User: Which surface of the DUF1367 family protein from Serratia ficaria does this 74-residue minibinder cover?

Target: MRPIGDRRNLKHHRKFWKLLELGFSYWEPNWTFVSDPEKWIAHEVAKTLAAQAGDPLLYDSITKLIADSVLQRVAAQRQRRFDAEAVKTTEAYLNHVMVKAGFYDLAANPDGGTLKQRWSIAFVNMSQEKFDKVYNGVAGVIWNETLQQHFTDEYDMKQMVNQLMNF

Starting binder: NDSYDEYQERVDELFRRANRYFETGDGRELLAAFAAVFAEDPARIRFLERLARRAGPALRRFLRRLLRLARRAA

Modelled complex:
């Protein structure tokens, strides 16, 4: 049984994952692995589910989160069958943004050379102070690289992340 | 009211078509991806459960299938 942690720490970790999911939903996938009919039906199903959630202020954002996450998973799975090096998932996005923010160690690559291994963000392995630094650095990378062209300002993005805490 | 009932019938018509698609090979892949997305957070599973209680027949069929897959993936 894990120790009961500080509820503020657990909320902060959930918030990090919601930020990551939001960034992932706008991260450009290789859409050639997904057909136009698949894009259409994923968006229509996601839109209908989002409308049933009952919060009209979140309809477009929830729709995009669901549909793009679904389509990115399918695209990544198919690309993986075609090219073993290119998998887009939430884990791949976490690796990407953590490395870009500088939160990694160097490790030996099984094929030779070195690779950048992101830090673990597991709740039990990181102090709140260290996690705060990771959160702020990753939020900056996600904003600057992925989200700034889709939101009016960083405040609007942060408000969306706060709203997603309930989904 | 008539506009609410009209909306719910349009939803159910969409899901009658979607349910047929999700029986195809590509459709099953897409449905599995939906299940994985909803399995990532217990709150999402609880949302589907709440929705299934109020859904029309075709949407409820979709939600029951989605819930079975999402619970398995969780």
């Amino acid at each position: 049984m894990r120790p009961i942690g500080d509820r503020r720490n657990l909320k902060h970790h959930r918030k990090f994952w919601k930020l990551l999911e939001l960034g992932f939903s706008y991260w450009e996938p290789n859409w050639t692995f997904v057909s136009d009919p698949e894009k259409w039906i994923a968006h229509e199903v996601a839109k209908t589910l989002a409308a049933q959630a009952g919060d009209p202020l979140l309809y477009d954002s929830i729709t995009k989160l669901i549909a793009d996450s679904v389509l990115q998973r399918v695209a990544a799975q198919r690309q993986r069958r075609f090219d073993a090096e290119a998998v887009k998932t939430t884990e791949a996005y976490l690796n990407h943004v953590m490395v870009k923010a500088g939160f990694y160690d160097l490790a030996a690559n099984p094929d030779g050379g070195t690779l950048k291994q992101r830090w673990s963000i597991a709740f039990v392995n990181m102090s709140q102070e260290k996690f705060d630094k990771v959160y702020n650095g990753v939020a900056g990378v996600i904003w600057n690289e992925t989200l700034q062209q889709h939101f009016t300002d960083e405040y609007d993005m942060k408000q969306m992340v706060n709203q997603l805490m309930n989904f | 009211n008539d506009s609410y009932d009209e909306y719910q019938e349009r939803v159910d018509e969409l899901f009658r078509r979607a349910n047929r698609y999700f029986e195809t090979g590509d459709g099953r892949e897409l449905l599995a991806a939906f299940a994985a997305v909803f399995a990532e957070d217990p709150a999402r599973i609880r949302f589907l459960e709440r929705l299934a209680r109020r859904a029309g027949p075709a949407l409820r069929r979709f939600l029951r299938r989605l819930l079975r897959l999402a619970r398995r993936a969780a």

Advisor: It covers a helical face with a hydrophobic middle, including target Ile41, Val45, Leu49, Ile66 and Val70. Around that lie the target's polar Glu38, Glu44, Gln52, Arg73, Arg78 and Arg81. Every structure and every effect on binding described here comes from computation, not experiment.

User: What does L51I do in the binder's third helix?

Advisor: Binder Leu51 rests against target Gln52. With isoleucine, the modelled interaction gets stronger. Ile51 keeps that contact and also reaches target Leu49, so its branching probably fits the hydrophobic edge better. This variant becomes the parent sequence, the basis for further substitutions and comparisons.

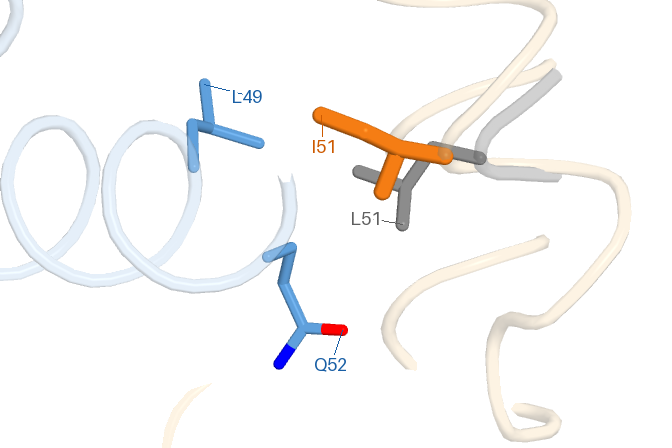
L51I beside target Leu49 and Gln52, with the old side chain gray, the new one orange and target residues blue. Only one of the repeated predictions is pictured each time, with dashes for its possible hydrogen bonds; the discussion ignores those that don't recur across predictions.

User: What about F38L with L48Y?

Advisor: Binder Phe38, in helix 2, lies against target Leu49 and Ile66, while Leu48, in helix 3, only grazes target Leu49. The variant ranks lower and is dropped. Tyr48 meets target Leu49 and Gln52 and hydrogen-bonds to the Leu49 backbone, but Leu38 has no lasting contact, and binder Phe47 and Ile51 lose Leu49. The lost packing may outweigh the gains.

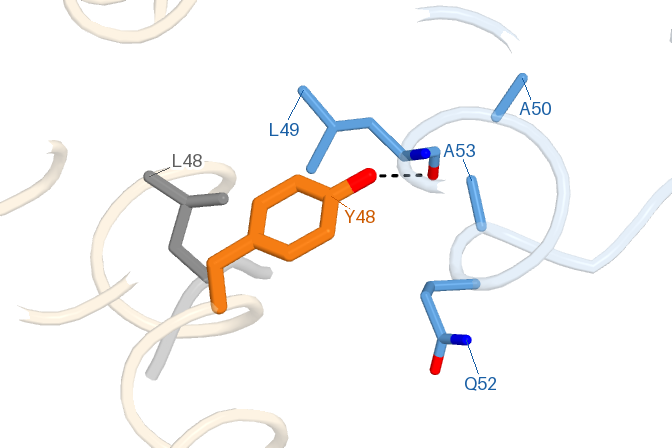
L48Y with target Leu49, Ala50, Gln52 and Ala53, the old binder overlaid on the new pose.

User: And F34L with A36W, both in helix 2?

Advisor: Binder Phe34 sits among target Ala42, Val45, Ile66 and Val70, and Ala36 touches target Arg73. The calculation strongly disfavors the pair, so the parent sequence stays. No reliable binding arrangement emerges. Shrinking a central aromatic or crowding the rim with tryptophan could each be responsible.

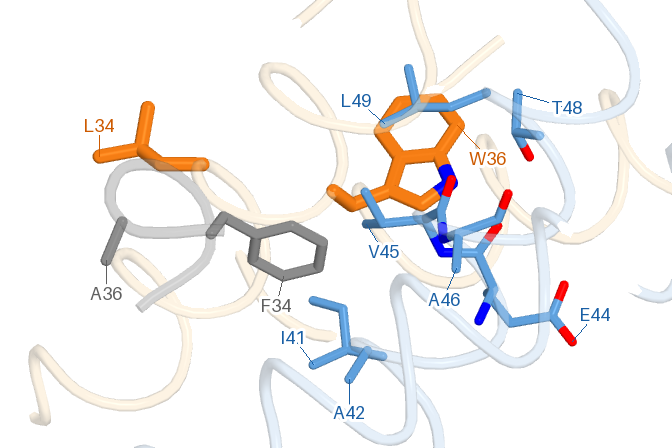
F34L and A36W placed on the earlier pose, near target residues including Ala42 and Val45.

User: How does E29D with E40M fare?

Advisor: In binder helix 2, Glu29 forms salt bridges with target Arg78 and Arg81, and Glu40 with target Arg73. This variant ranks far lower and is discarded. Its placement is too uncertain to read contacts from, though disrupted charge pairing is a plausible cause.

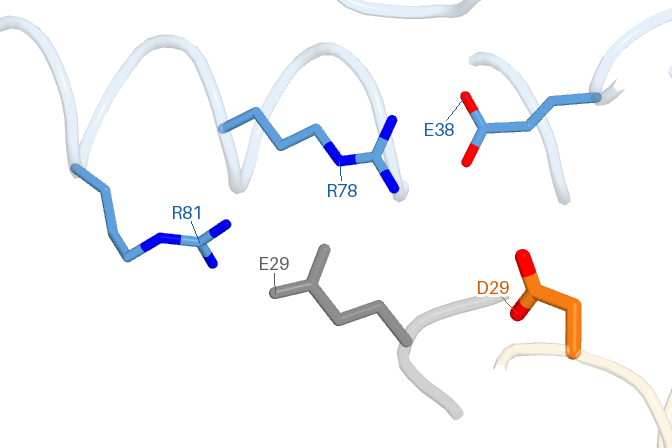
E29D placed on the earlier pose, with target Glu38, Arg78 and Arg81.

User: What happens with L14R and I51L?

Advisor: Binder Leu14, in helix 1, touches target Glu44, and Ile51 touches target Leu49 and Gln52. The modelled interaction gets weaker, and neither substitution is kept. Arg14 gains a salt bridge to target Glu44 and a hydrogen bond to target Thr48, but Leu51 loses Leu49. Undoing L51I probably contributes.

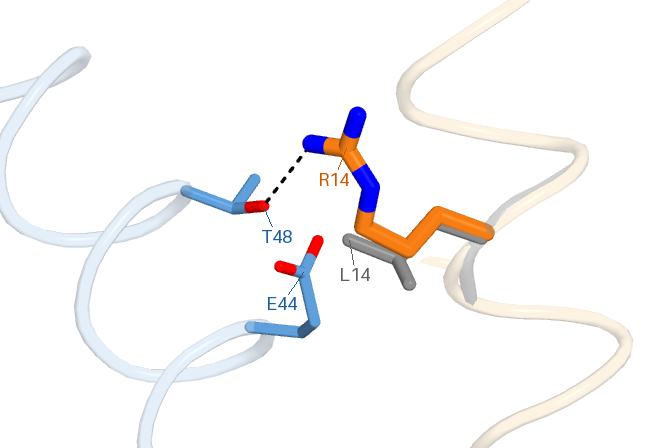
L14R with target Glu44 and Thr48, the old binder overlaid on the new pose.

User: And L14Q with E29D?

Advisor: Binder Leu14 starts against target Glu44, and Glu29 pairs with target Arg78 and Arg81. The ranking is about level, leaving the parent sequence in place. Gln14 hydrogen-bonds to target Thr48 and the Glu44 backbone, while the shorter Asp29 keeps only Arg78. Tolerance of E29D here points toward E40M in the earlier drop, without isolating it.

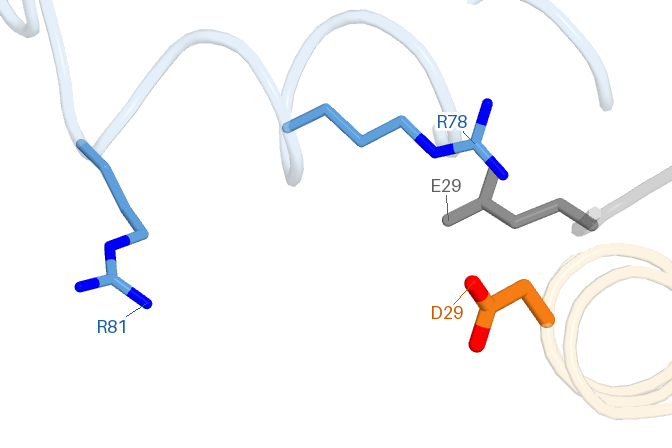
E29D beside target Arg78 and Arg81.

User: What does D26E do?

Advisor: Binder Asp26, in helix 2, lies near target Glu38, another negative charge. The modelled interaction hardly changes, and Asp26 stays. Glu26 touches Glu38, but presumably leaves any repulsion unresolved.

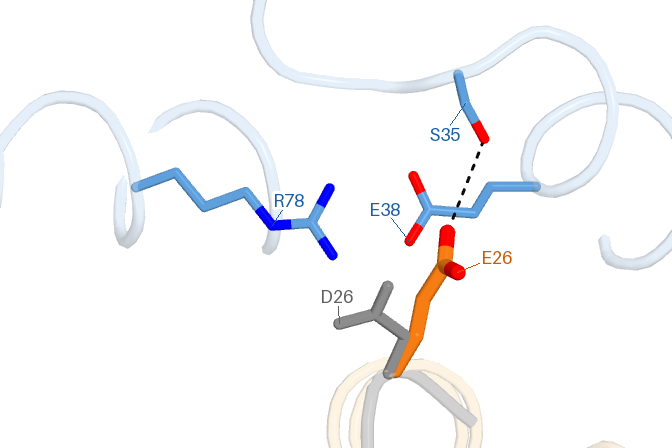
D26E with target Ser35, Glu38 and Arg78, the old binder overlaid on the new pose.

User: How about E29Y with F38Y?

Advisor: Binder Glu29 bridges to target Arg78 and Arg81, and Phe38 covers target Leu49 and Ile66. The calculation has no clear preference, so neither is adopted. Tyr38 preserves the ring's contacts, while Tyr29 trades salt bridges for packing against target Val74 and Gln77, perhaps an even exchange.

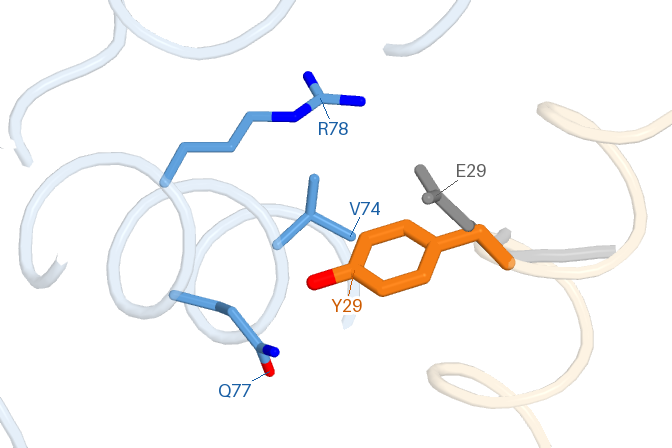
E29Y with target Val74, Gln77 and Arg78, the old binder overlaid on the new pose.

User: And D26N?

Advisor: This neutralizes binder Asp26 beside target Glu38. It ranks about the same and is not carried forward. Asn26 only brushes target Glu38 and Arg78, suggesting that charge here has little net effect.

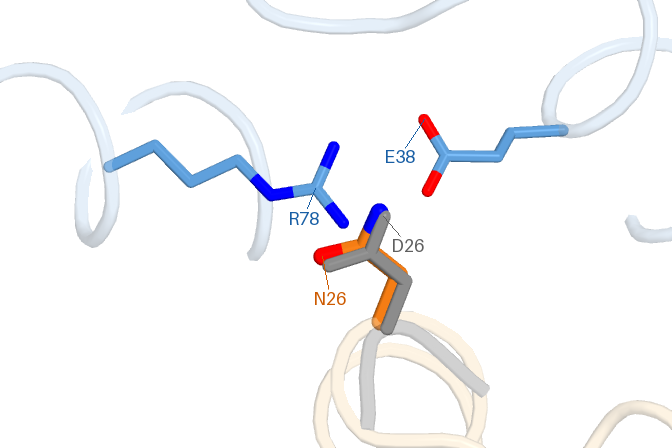
D26N beside target Glu38 and Arg78.

User: What about F62L in helix 4?

Advisor: Binder Phe62 reaches target Val45. Leucine is disfavored by the calculation, so phenylalanine stays. Leu62 makes no persistent target contact, probably because it is too short to span the gap.

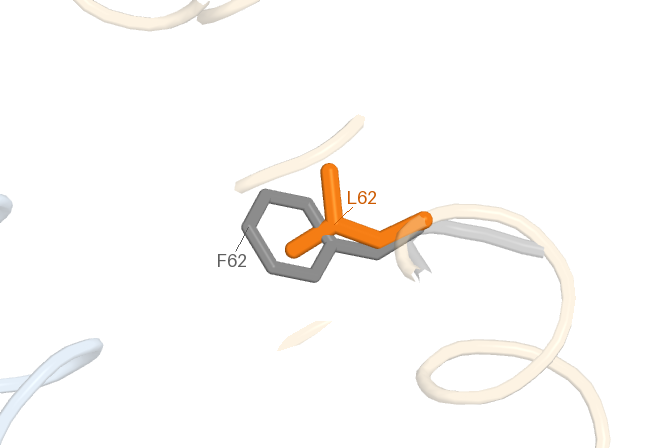
F62L, the old binder overlaid on the new pose, with no target residue near enough to draw.

User: What does Y7N do in helix 1?

Advisor: Binder Tyr7 hydrogen-bonds to target Gln52. The ranking is essentially unchanged, and so the parent sequence stands. Asn7 has no stable target contact, but binder Arg54 gains a hydrogen bond to the Gln52 backbone. The original bond seems dispensable or replaceable.

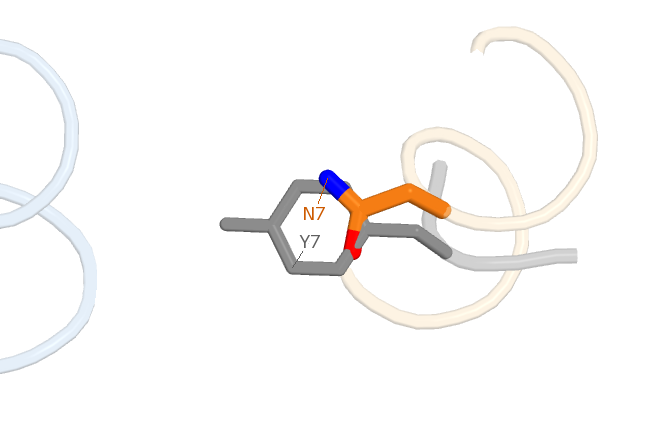
Y7N, the old binder overlaid on the new pose, with no target residue in drawing range.

User: And F62M with L63Y?

Advisor: In binder helix 4, Phe62 contacts target Val45 and Leu63 just skims target Leu49. The pair ranks much lower and is dropped. The prediction cannot settle on a docked position. Losing the ring may matter, as F62L suggests, and the larger tyrosine might disturb the binder's own packing.

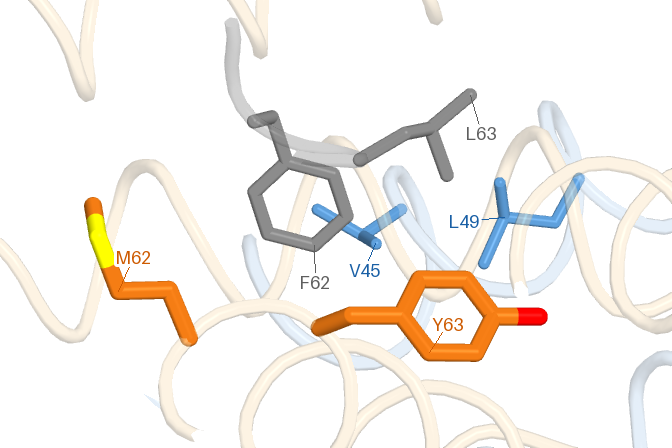
F62M and L63Y placed on the earlier pose, with target Val45 and Leu49.

User: What happens with V37E in helix 2?

Advisor: Binder Val37 nestles against target Ser69 and Val70. Glutamate weakens the modelled interaction and is not kept. Glu37 still touches Val70, hydrogen-bonds to Ser69 and forms a salt bridge with target Arg73. Stripping water from a charge beside the hydrophobic patch may cost more than those bonds return.

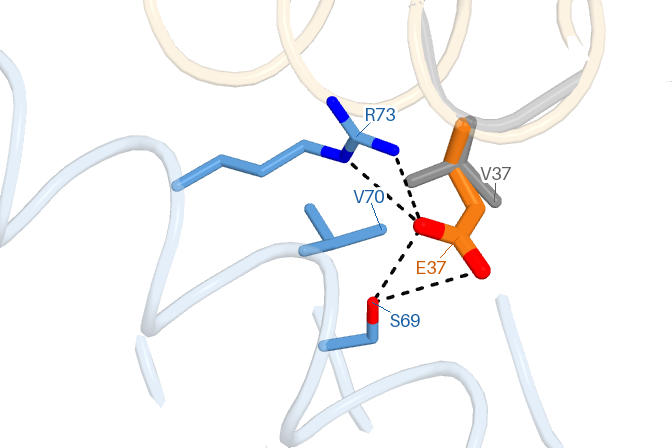
V37E with target Ser69, Val70 and Arg73, the old binder overlaid on the new pose.

User: How about A18F with L30M?

Advisor: Binder Ala18, in helix 1, touches target Ile41, and Leu30, in helix 2, touches target Val70. The calculation favors this variant, which becomes the parent sequence. Phe18 spreads across target Trp40, Ile41, Glu44 and Val45, while Met30 shifts to target Glu38 and Ala42. The ring plausibly covers surface that alanine leaves open, and flexible methionine may adapt alongside it, but neither can be credited alone.

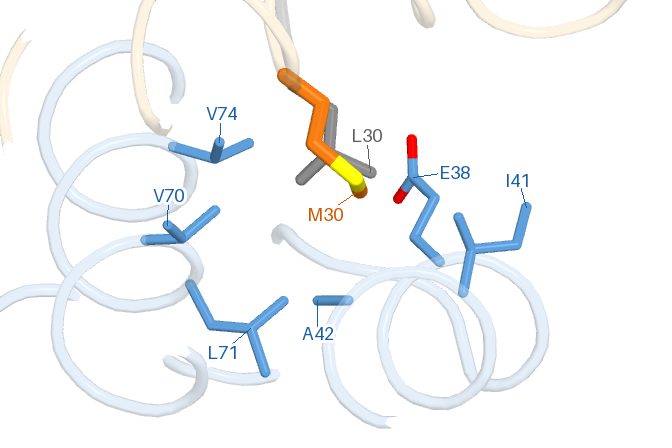
L30M among target residues including Glu38, Ala42 and Val70.

User: And L14M with V37E?

Advisor: Binder Leu14 now has no consistent target contact, while Val37 still meets target Ser69 and Val70. The variant ranks lower and is set aside. Met14 touches target Glu44, and Glu37 again bonds to target Ser69 and Arg73. Binder Met30 loses target Ala42, and Ile51 loses target Leu49. Given its earlier result, V37E is the likelier cause.

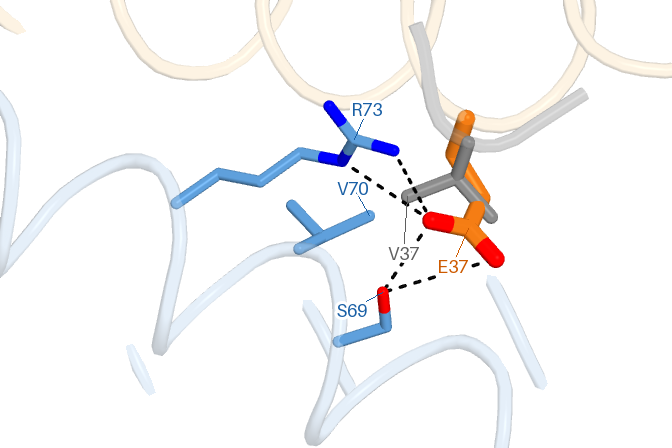
V37E beside target Ser69, Val70 and Arg73.

User: What about V37E alone in this parent sequence?

Advisor: Binder Val37 starts against target Ser69 and Val70. The modelled interaction again gets weaker, so valine stays. Glu37 makes the same polar bonds, the same packing is lost, and binder Ala33 also leaves target Val70. Glutamate thus lowers the ranking without L14M, possibly by unsettling the hydrophobic fit.

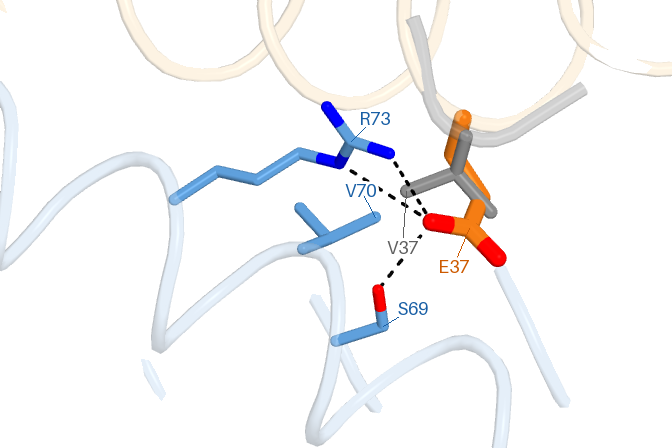
V37E alone, with target Ser69, Val70 and Arg73.

User: How does Y21R with F38N fare?

Advisor: Binder Tyr21, in helix 1, leans on target Ile41, and Phe38 on target Leu49 and Ile66. The pair is heavily disfavored by the calculation and is not kept. Arg21 still touches Ile41, but Asn38 holds no regular contact, and binder Ile51 loses Leu49. A small polar group probably cannot replace the ring, although Y21R may contribute too.

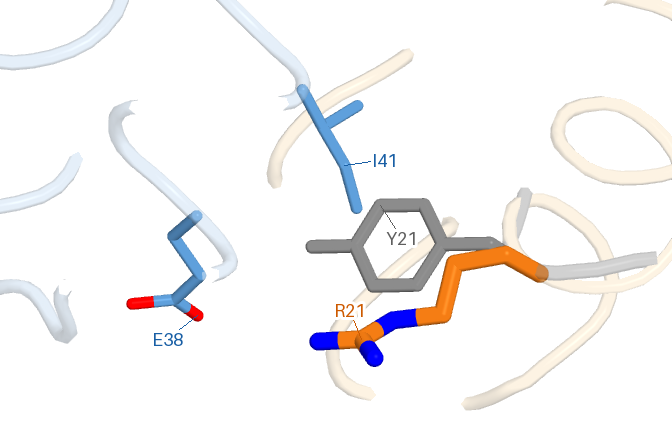
Y21R with target Glu38 and Ile41, the old binder overlaid on the new pose.

User: Which design ranks highest overall?

Advisor: The one carrying A18F, L30M and L51I. It ranks far above the start, and its interface is predicted with confidence.

Final binder: NDSYDEYQERVDELFRRFNRYFETGDGREMLAAFAAVFAEDPARIRFLERIARRAGPALRRFLRRLLRLARRAA

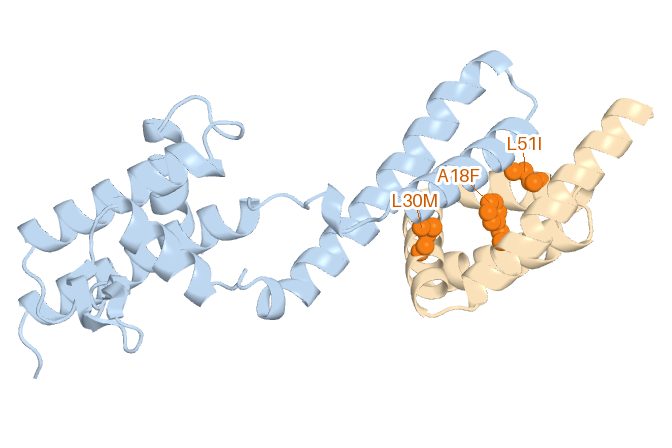
The whole final complex, with the target pale blue, the binder pale orange and the side chains changed by A18F, L30M and L51I as orange spheres.

User: What does this target want from a binder?

Advisor: The predictions favor broad hydrophobic coverage of its helical face. Binder Phe34 sits centrally, Phe15, Phe22 and Phe62 converge on target Val45, and an aromatic at binder position 38, phenylalanine or apparently tyrosine, covers target Leu49 and Ile66. They also favor binder Ile51 against target Leu49, nonpolar Val37 against target Val70, and Phe18 together with Met30 around target Ile41 and Ala42.

At the rim, binder Glu29 and Glu40 pair with target arginines. Glu40 is prudent to keep, whereas binder positions 7, 26 and 29 tolerate some change without a predicted gain. The predictions argue against glutamate at binder position 37 and against shrinking Phe62, and probably Phe34 or Phe38, though those two change only alongside other substitutions. Avoid trading hydrophobic packing for extra hydrogen bonds or salt bridges near the middle of this surface.